# Tuning a minibinder against a bacterial zinc-finger protein

The starting design is a 90-residue helical minibinder that rests its second and third helices against a bacterial zinc-finger domain-containing protein.

Target: MLLKPSDLKMLVQATLVTREQEIGCDTCLDRVAAYAEVHLAGLPTPEALRLVEEHLAICGECQEEFAALAAALDEGAR

Starting binder: MFRRLLELFERLARIAERYPSERLANFAAYARIFRRVVGSGKASEETLRRLARLTLRMAKRAFASNYEALTEEERREAEEAMREAERLLN

Backbone model:
């Protein structure tokens, strides 16, 4: 199947729409405290925080932030 | 110093709770966590310093993003509280 210029533009736009279902570090950090409270309370992850959970699985910087927050909560809970 | 930091963060959180902003709500969650961890009496000084620096960073982000929504008095109160918290953590 040959790609025309209009097909390429459509494919790029479809990729951008798909990327709207992923969050960046800023958005993750804006939500990570809420996620940590839900996660450490043993509650199911709400759909609104699913993208935070997915981002933490692939981003080392945000995972370190979550780990520091979780460690503080664990120390306080002993 | 950590009890003073808690007072400052709680002052900021009371302002933050007046506004429907995700970033302000995130900061308020950090302040609640700081209160819990400080109140436990069990966290190390290193852990408390790390958490306090993070909480202050979240406050700075949240209040900068929502500066225009605040009253003049709220802006002054927030700036004073963040400045004192930064001084204590320096």
């Amino acid at each position: 199947m040959l790609l025309k210029p209009s097909d390429l533009k459509m494919l790029v736009q479809a990729t951008l729409v798909t990327r709207e279902q992923e969050i960046g570090c800023d958005t993750c950090l804006d939500r990570v405290a809420a996620y940590a409270e839900v996660h450490l309370a043993g509650l199911p992850t709400p759909e609104a925080l699913r993208l935070v959970e997915e981002h933490l699985a692939i981003c080392g910087e945000c995972q370190e932030e979550f780990a520091a927050l979780a460690a503080a909560l664990d120390e306080g809970a002993r | 110093m950590f009890r003073r930091l808690l007072e400052l963060f709680e002052r900021l959180a009371r302002i933050a709770e007046r506004y429907p902003s995700e970033r302000l709500a995130n900061f308020a969650a950090y302040a609640r966590i700081f209160r819990r961890v400080v109140g436990s009496g069990k966290a190390s000084e290193e852990t408390l310093r790390r958490l306090a620096r993070l909480t202050l960073r979240m406050a700075k982000r949240a209040f900068a993003s929502n500066y225009e929504a605040l009253t003049e008095e709220e802006r002054r109160e927030a700036e004073e509280a963040m400045r004192e918290a930064e001084r204590l953590l320096n």

In the middle of the interface, binder Tyr30, Ile33, Val37 and Leu51 cover a nonpolar patch formed by target Ala33, Leu69, Ala72 and Leu73. Around it, binder arginines pair with target Asp26, Asp30, Glu37 and Glu65.

All structures and binding effects here are computed predictions, not measurements. Each trial mutates the reference, the best binder so far, beginning with the starting design.

## Trial 1: R61Q

Binder Arg61, on helix 3, forms salt bridges with target Asp26 and Asp30 and hydrogen-bonds to the Asp26 backbone. The predicted effect of R61Q on binding is a reduction. No reliable pose emerges, but neutral glutamine probably cannot replace a positive charge between these aspartates.

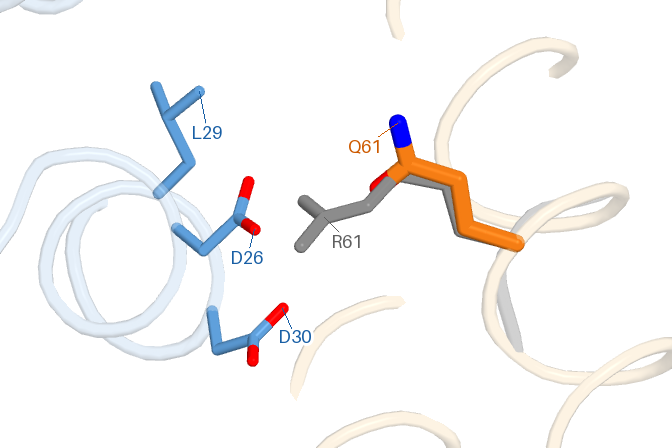
R61Q laid onto the earlier design's pose, with the old side chain gray, the new one orange, and target Asp26, Leu29 and Asp30 blue. Only one of the repeated predictions is pictured each time, with dashes for its possible hydrogen bonds; only those that persist from model to model count as bonds in the text.

## Trial 2: L54Q

Binder Leu54, on helix 3, only grazes target Glu65. Introduced here, L54Q is a large predicted improvement for binding. Glutamine hydrogen-bonds to both the side chain and backbone of target Glu65 and rests against Leu69. Its amide seems to satisfy polar groups that leucine cannot. This variant becomes the reference.

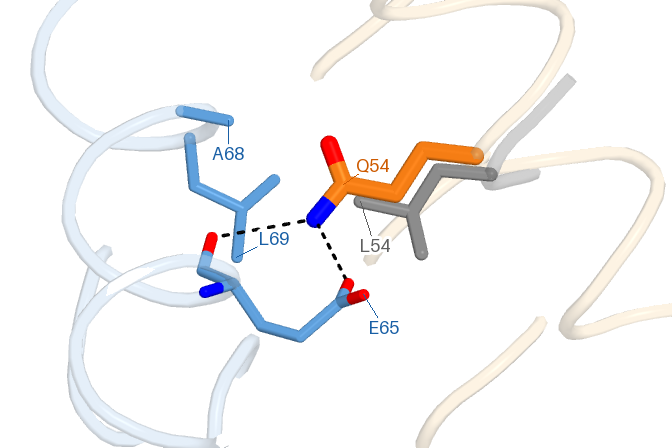
L54Q with target Glu65, Ala68 and Leu69.

## Trial 3: A29V+L51E

Binder Ala29, on helix 2, touches target Ala33, while binder Leu51, on helix 3, touches target Ala72. Together, the mutations tend to worsen modelled binding. Both contacts survive and valine also reaches target Glu37, but binder Asn26 loses a hydrogen bond to the target's Ala33 backbone. A charge beside nonpolar Ala72 may be costly, though either mutation could be responsible.

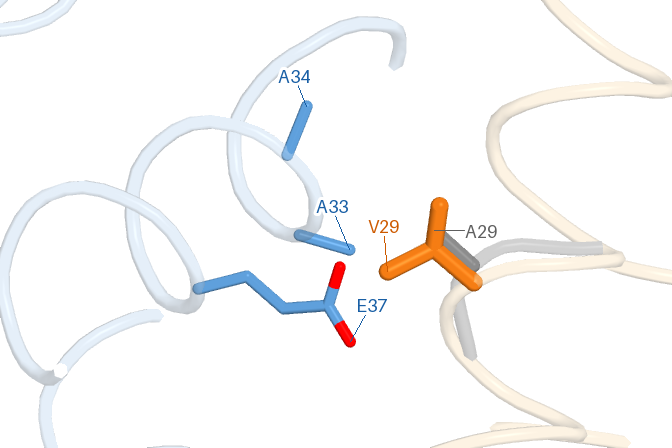
A29V with target Ala33, Ala34 and Glu37.

## Trial 4: Q54V

Binder Gln54 holds target Glu65 through hydrogen bonds and touches Leu69. For Q54V, the computed binding verdict is unfavorable. Valine sits against Glu65 but cannot hydrogen-bond through its side chain, which supports the idea that the amide matters.

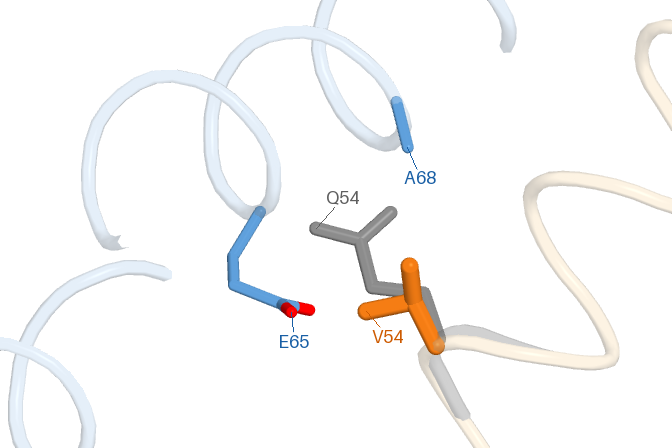
Q54V with target Glu65 and Ala68, the old binder laid onto the new pose.

## Trial 5: I33V+S40K

On helix 2, binder Ile33 nestles among target Ala33, Glu37, Leu69 and Leu73, and binder Ser40 lies against target Gly76. Judged against the reference, the pair confers greatly diminished predicted binding. The pose is too uncertain to read contacts from. Valine might underfill the patch, or lysine might crowd a close approach.

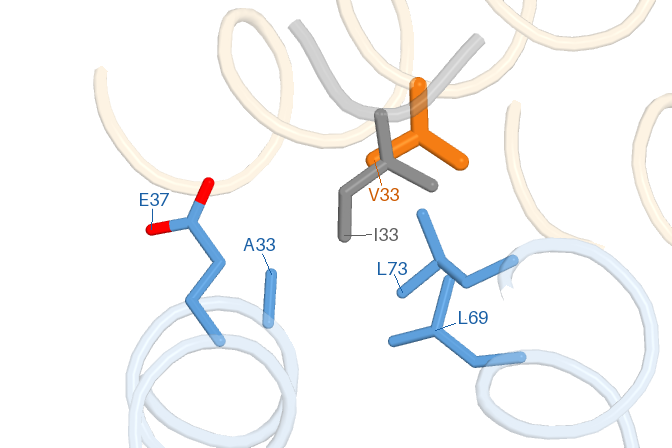
I33V with target Ala33, Glu37, Leu69 and Leu73.

## Trial 6: Y30I+V37W

Also on helix 2, binder Tyr30 covers target Val32, Ala33 and Leu69, while binder Val37 meets target Ala72 and Leu73. The computed effect of the pair on binding is a large reduction, with no trustworthy pose. Tryptophan may be too bulky for valine's space, although the tyrosine replacement could also contribute.

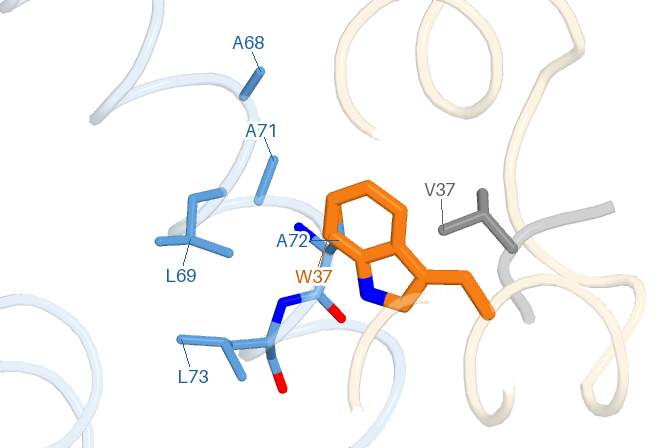
V37W with target Ala68, Leu69, Ala71, Ala72 and Leu73.

## Trial 7: A29E+Q54L

Binder Ala29 touches target Ala33, and binder Gln54 hydrogen-bonds to target Glu65. Introduced together, these mutations are a setback for predicted binding. Leucine gives up those hydrogen bonds, the new glutamate sits near like-charged target Glu37, and binder Arg32 loses its salt bridge to Glu37. Trial 2 suggests that restoring leucine could explain the decline by itself.

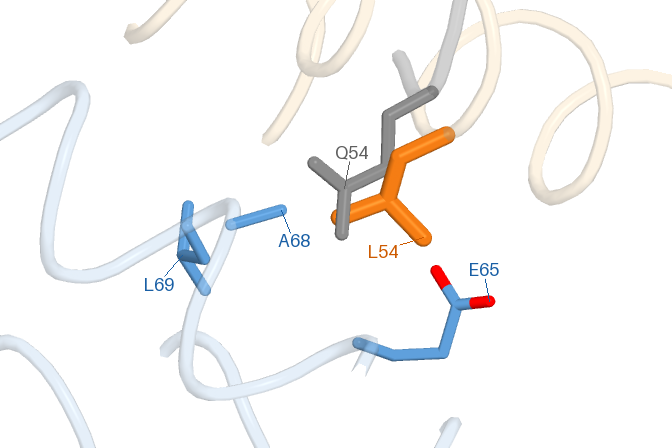
Q54L with target Glu65, Ala68 and Leu69.

## Trial 8: I33V+K42Y

Binder Ile33 fills the central patch, while binder Lys42, in a loop, lies along target Arg78 and hydrogen-bonds to its backbone. This combination tends to weaken modelled binding. Valine keeps target Leu69 and Leu73 but loses Ala33 and Glu37. Tyrosine still touches Arg78, now hydrogen-bonding through its own backbone. Thinner central packing is a plausible cause, though I33V is not isolated.

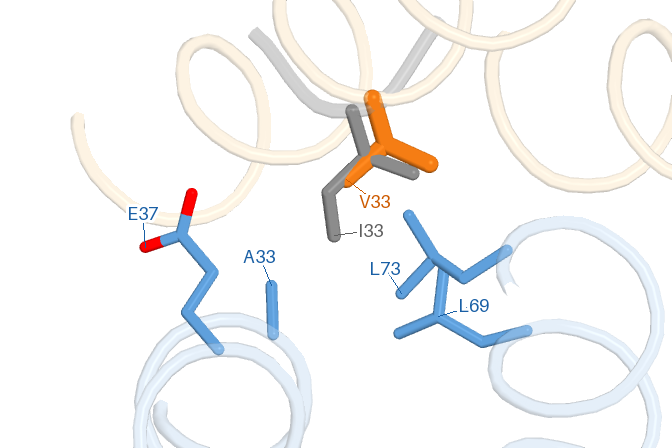
I33V with target Ala33, Glu37, Leu69 and Leu73.

## Trial 9: N26M

Binder Asn26, on helix 2, hydrogen-bonds to the backbone of target Leu29 and Ala33 and touches Asp30. For N26M, the predicted binding verdict is strongly unfavorable. Methionine contacts target Asp30 and Ala33 without those hydrogen bonds, and binder Arg32 and Ile33 both let go of target Glu37. A small amide appears to seat this helix in a way that nonpolar contact cannot.

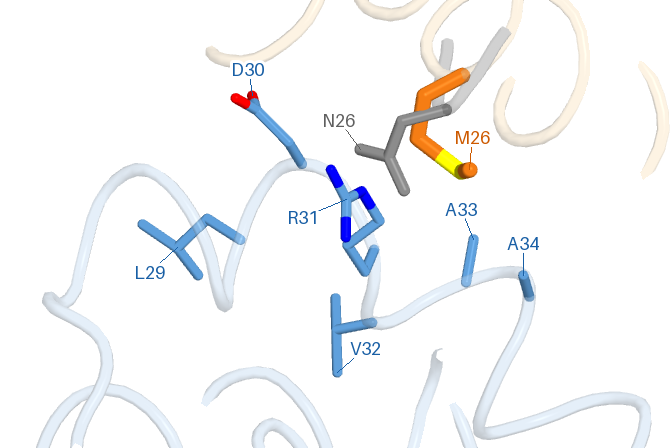
N26M with target Leu29, Asp30, Arg31, Val32, Ala33 and Ala34.

## Trial 10: N26F+R57K

Binder Asn26 grips the target backbone, and binder Arg57, on helix 3, forms a salt bridge with target Glu65. Against the reference, the pair confers diminished computed binding. Phenylalanine lies on target Asp30, Arg31 and Ala34, while lysine finds no lasting partner. Binder Glu22 also loses its salt bridge to target Arg31. Lost polar contacts at either mutated position could be the cause.

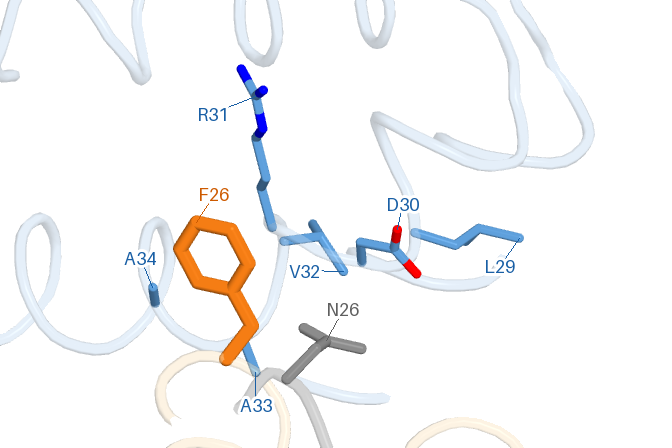
N26F with target Leu29, Asp30, Arg31, Val32, Ala33 and Ala34.

## Trial 11: Y30N

Binder Tyr30 spans target Val32, Ala33 and Leu69. The predicted effect of Y30N on binding is roughly neutral, and the reference stands. Asparagine keeps only Ala33, but binder Asn26 gains a hydrogen bond to the target's Ala34 backbone, perhaps compensating. The ring looks dispensable.

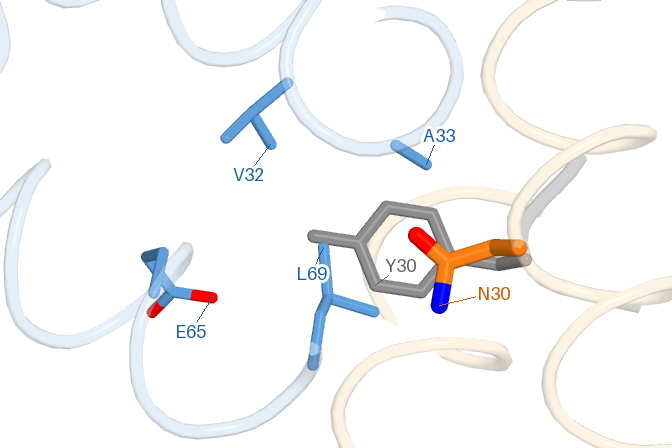
Y30N with target Val32, Ala33, Glu65 and Leu69.

## Trial 12: R61G

Binder Arg61 bridges target Asp26 and Asp30. Introduced here, R61G is a large setback for modelled binding. Glycine makes no stable target contact, and binder Gln54 loses its hydrogen bond to the target's Glu65 backbone. As with glutamine, the missing charge probably matters, and glycine may also loosen the helix.

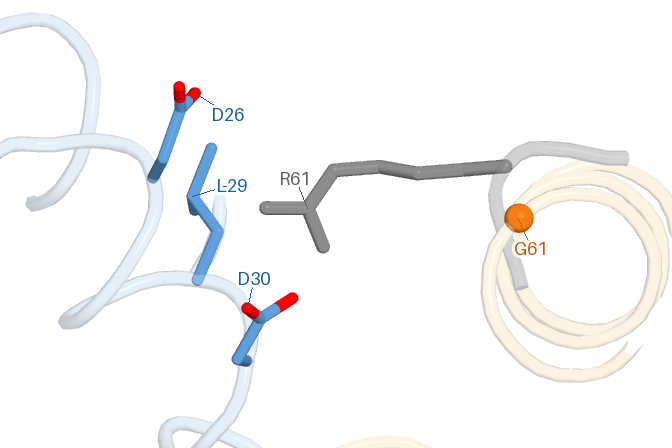
R61G with target Asp26, Leu29 and Asp30.

## Trial 13: V38L+K60E

Neither binder Val38, on helix 2, nor binder Lys60, on helix 3, touches the target consistently. This pair tends to improve predicted binding and becomes the reference. The contacts do not explain why: both new residues stay off the interface, and binder Arg32 even loses its salt bridge to target Glu37. An effect on the binder's own fold is possible.

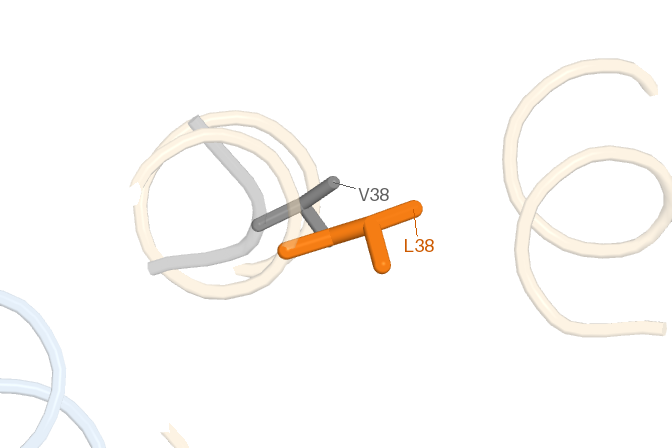
V38L, with no target residue close enough to draw.

## Trial 14: R36Q+K42R

Binder Arg36, on helix 2, pairs with target Glu37, and binder Lys42 contacts target Arg78. For these mutations, the computed binding verdict is unfavorable. Arginine preserves the Arg78 contacts, whereas glutamine loses the salt bridge and merely brushes target Leu73. That makes R36Q the likelier cause, even though binder Arg32 reconnects with Glu37.

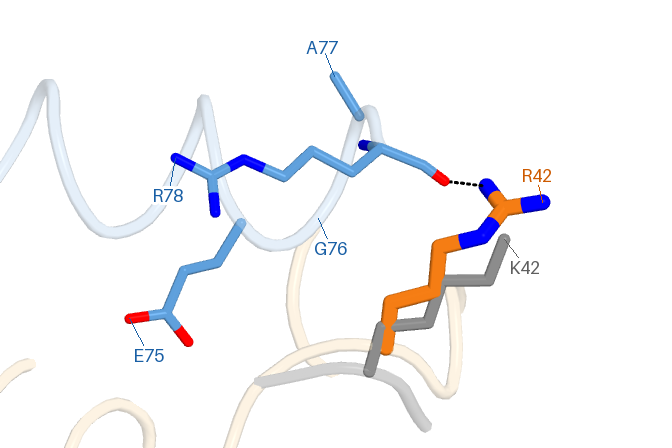
K42R with target Glu75, Gly76, Ala77 and Arg78.

## Trial 15: A29D

Binder Ala29 now only skims target Ala33. Judged against the reference, A29D confers improved predicted binding and is carried forward. Aspartate lightly touches target Ala33 and Ala34, and binder Arg32 regains its salt bridge to target Glu37. The short acid may help position that arginine without approaching Glu37 as glutamate does in trial 7, though that variant carries another mutation.

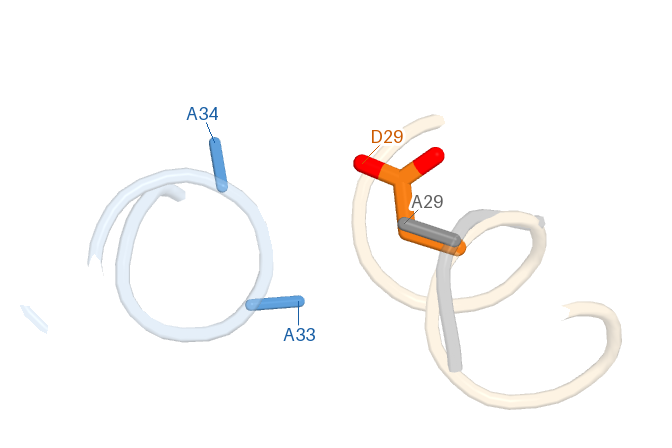
A29D with target Ala33 and Ala34.

## Trial 16: M58H

Binder Met58, on helix 3, makes faint contact with target Glu65. The modelled effect of M58H on binding is about neutral, so it is not kept. Histidine touches target Leu29 and hydrogen-bonds to Glu65, perhaps adding little because binder Gln54 and Arg57 already engage that glutamate.

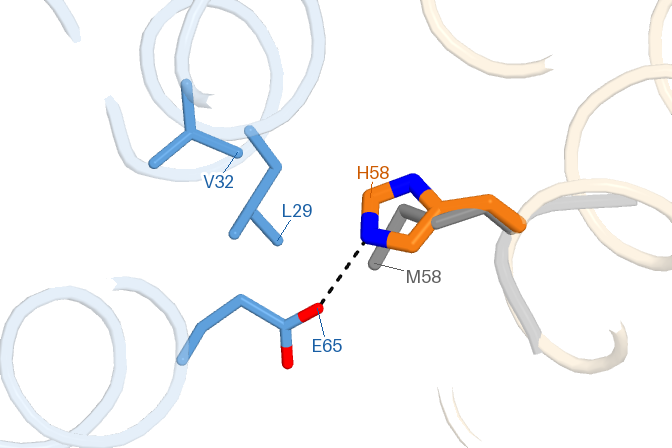
M58H with target Leu29, Val32 and Glu65.

## What this target wants

The best design comes from trial 15 and carries A29D+V38L+L54Q+K60E. It has a confidently modelled interface and is predicted to bind far better than the start.

Final binder: MFRRLLELFERLARIAERYPSERLANFADYARIFRRVLGSGKASEETLRRLARQTLRMAERAFASNYEALTEEERREAEEAMREAERLLN

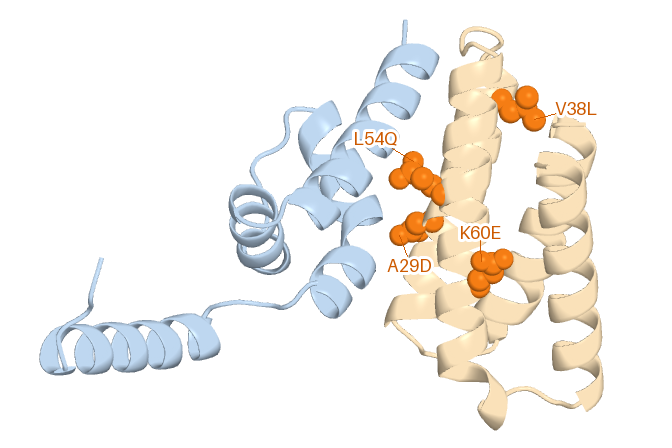
The final complex, with the target pale blue, the binder pale orange and the side chains changed from the start as orange spheres.

The predictions favor a snug nonpolar center framed by well-matched polar side chains. The clearest preferences are for binder Gln54 hydrogen-bonding to target Glu65, binder Asn26 reaching the backbone of target Leu29 and Ala33, and binder Arg61 pairing with target Asp26 and Asp30. They disfavor nonpolar replacements at binder positions 26 and 54, and losing the charge at 61.

Evidence from paired mutations is less certain. It favors keeping binder Ile33, Val37 and Leu51 over target Leu69, Ala72 and Leu73, a small residue opposite target Gly76, and binder Arg36 and Arg57 facing target Glu37 and Glu65. Adding bulk or charge to the nonpolar patch looks risky.

Elsewhere on the binder, the predictions favor aspartate at 29 and Leu38 together with Glu60, while positions 30 and 58 each tolerate at least one polar alternative.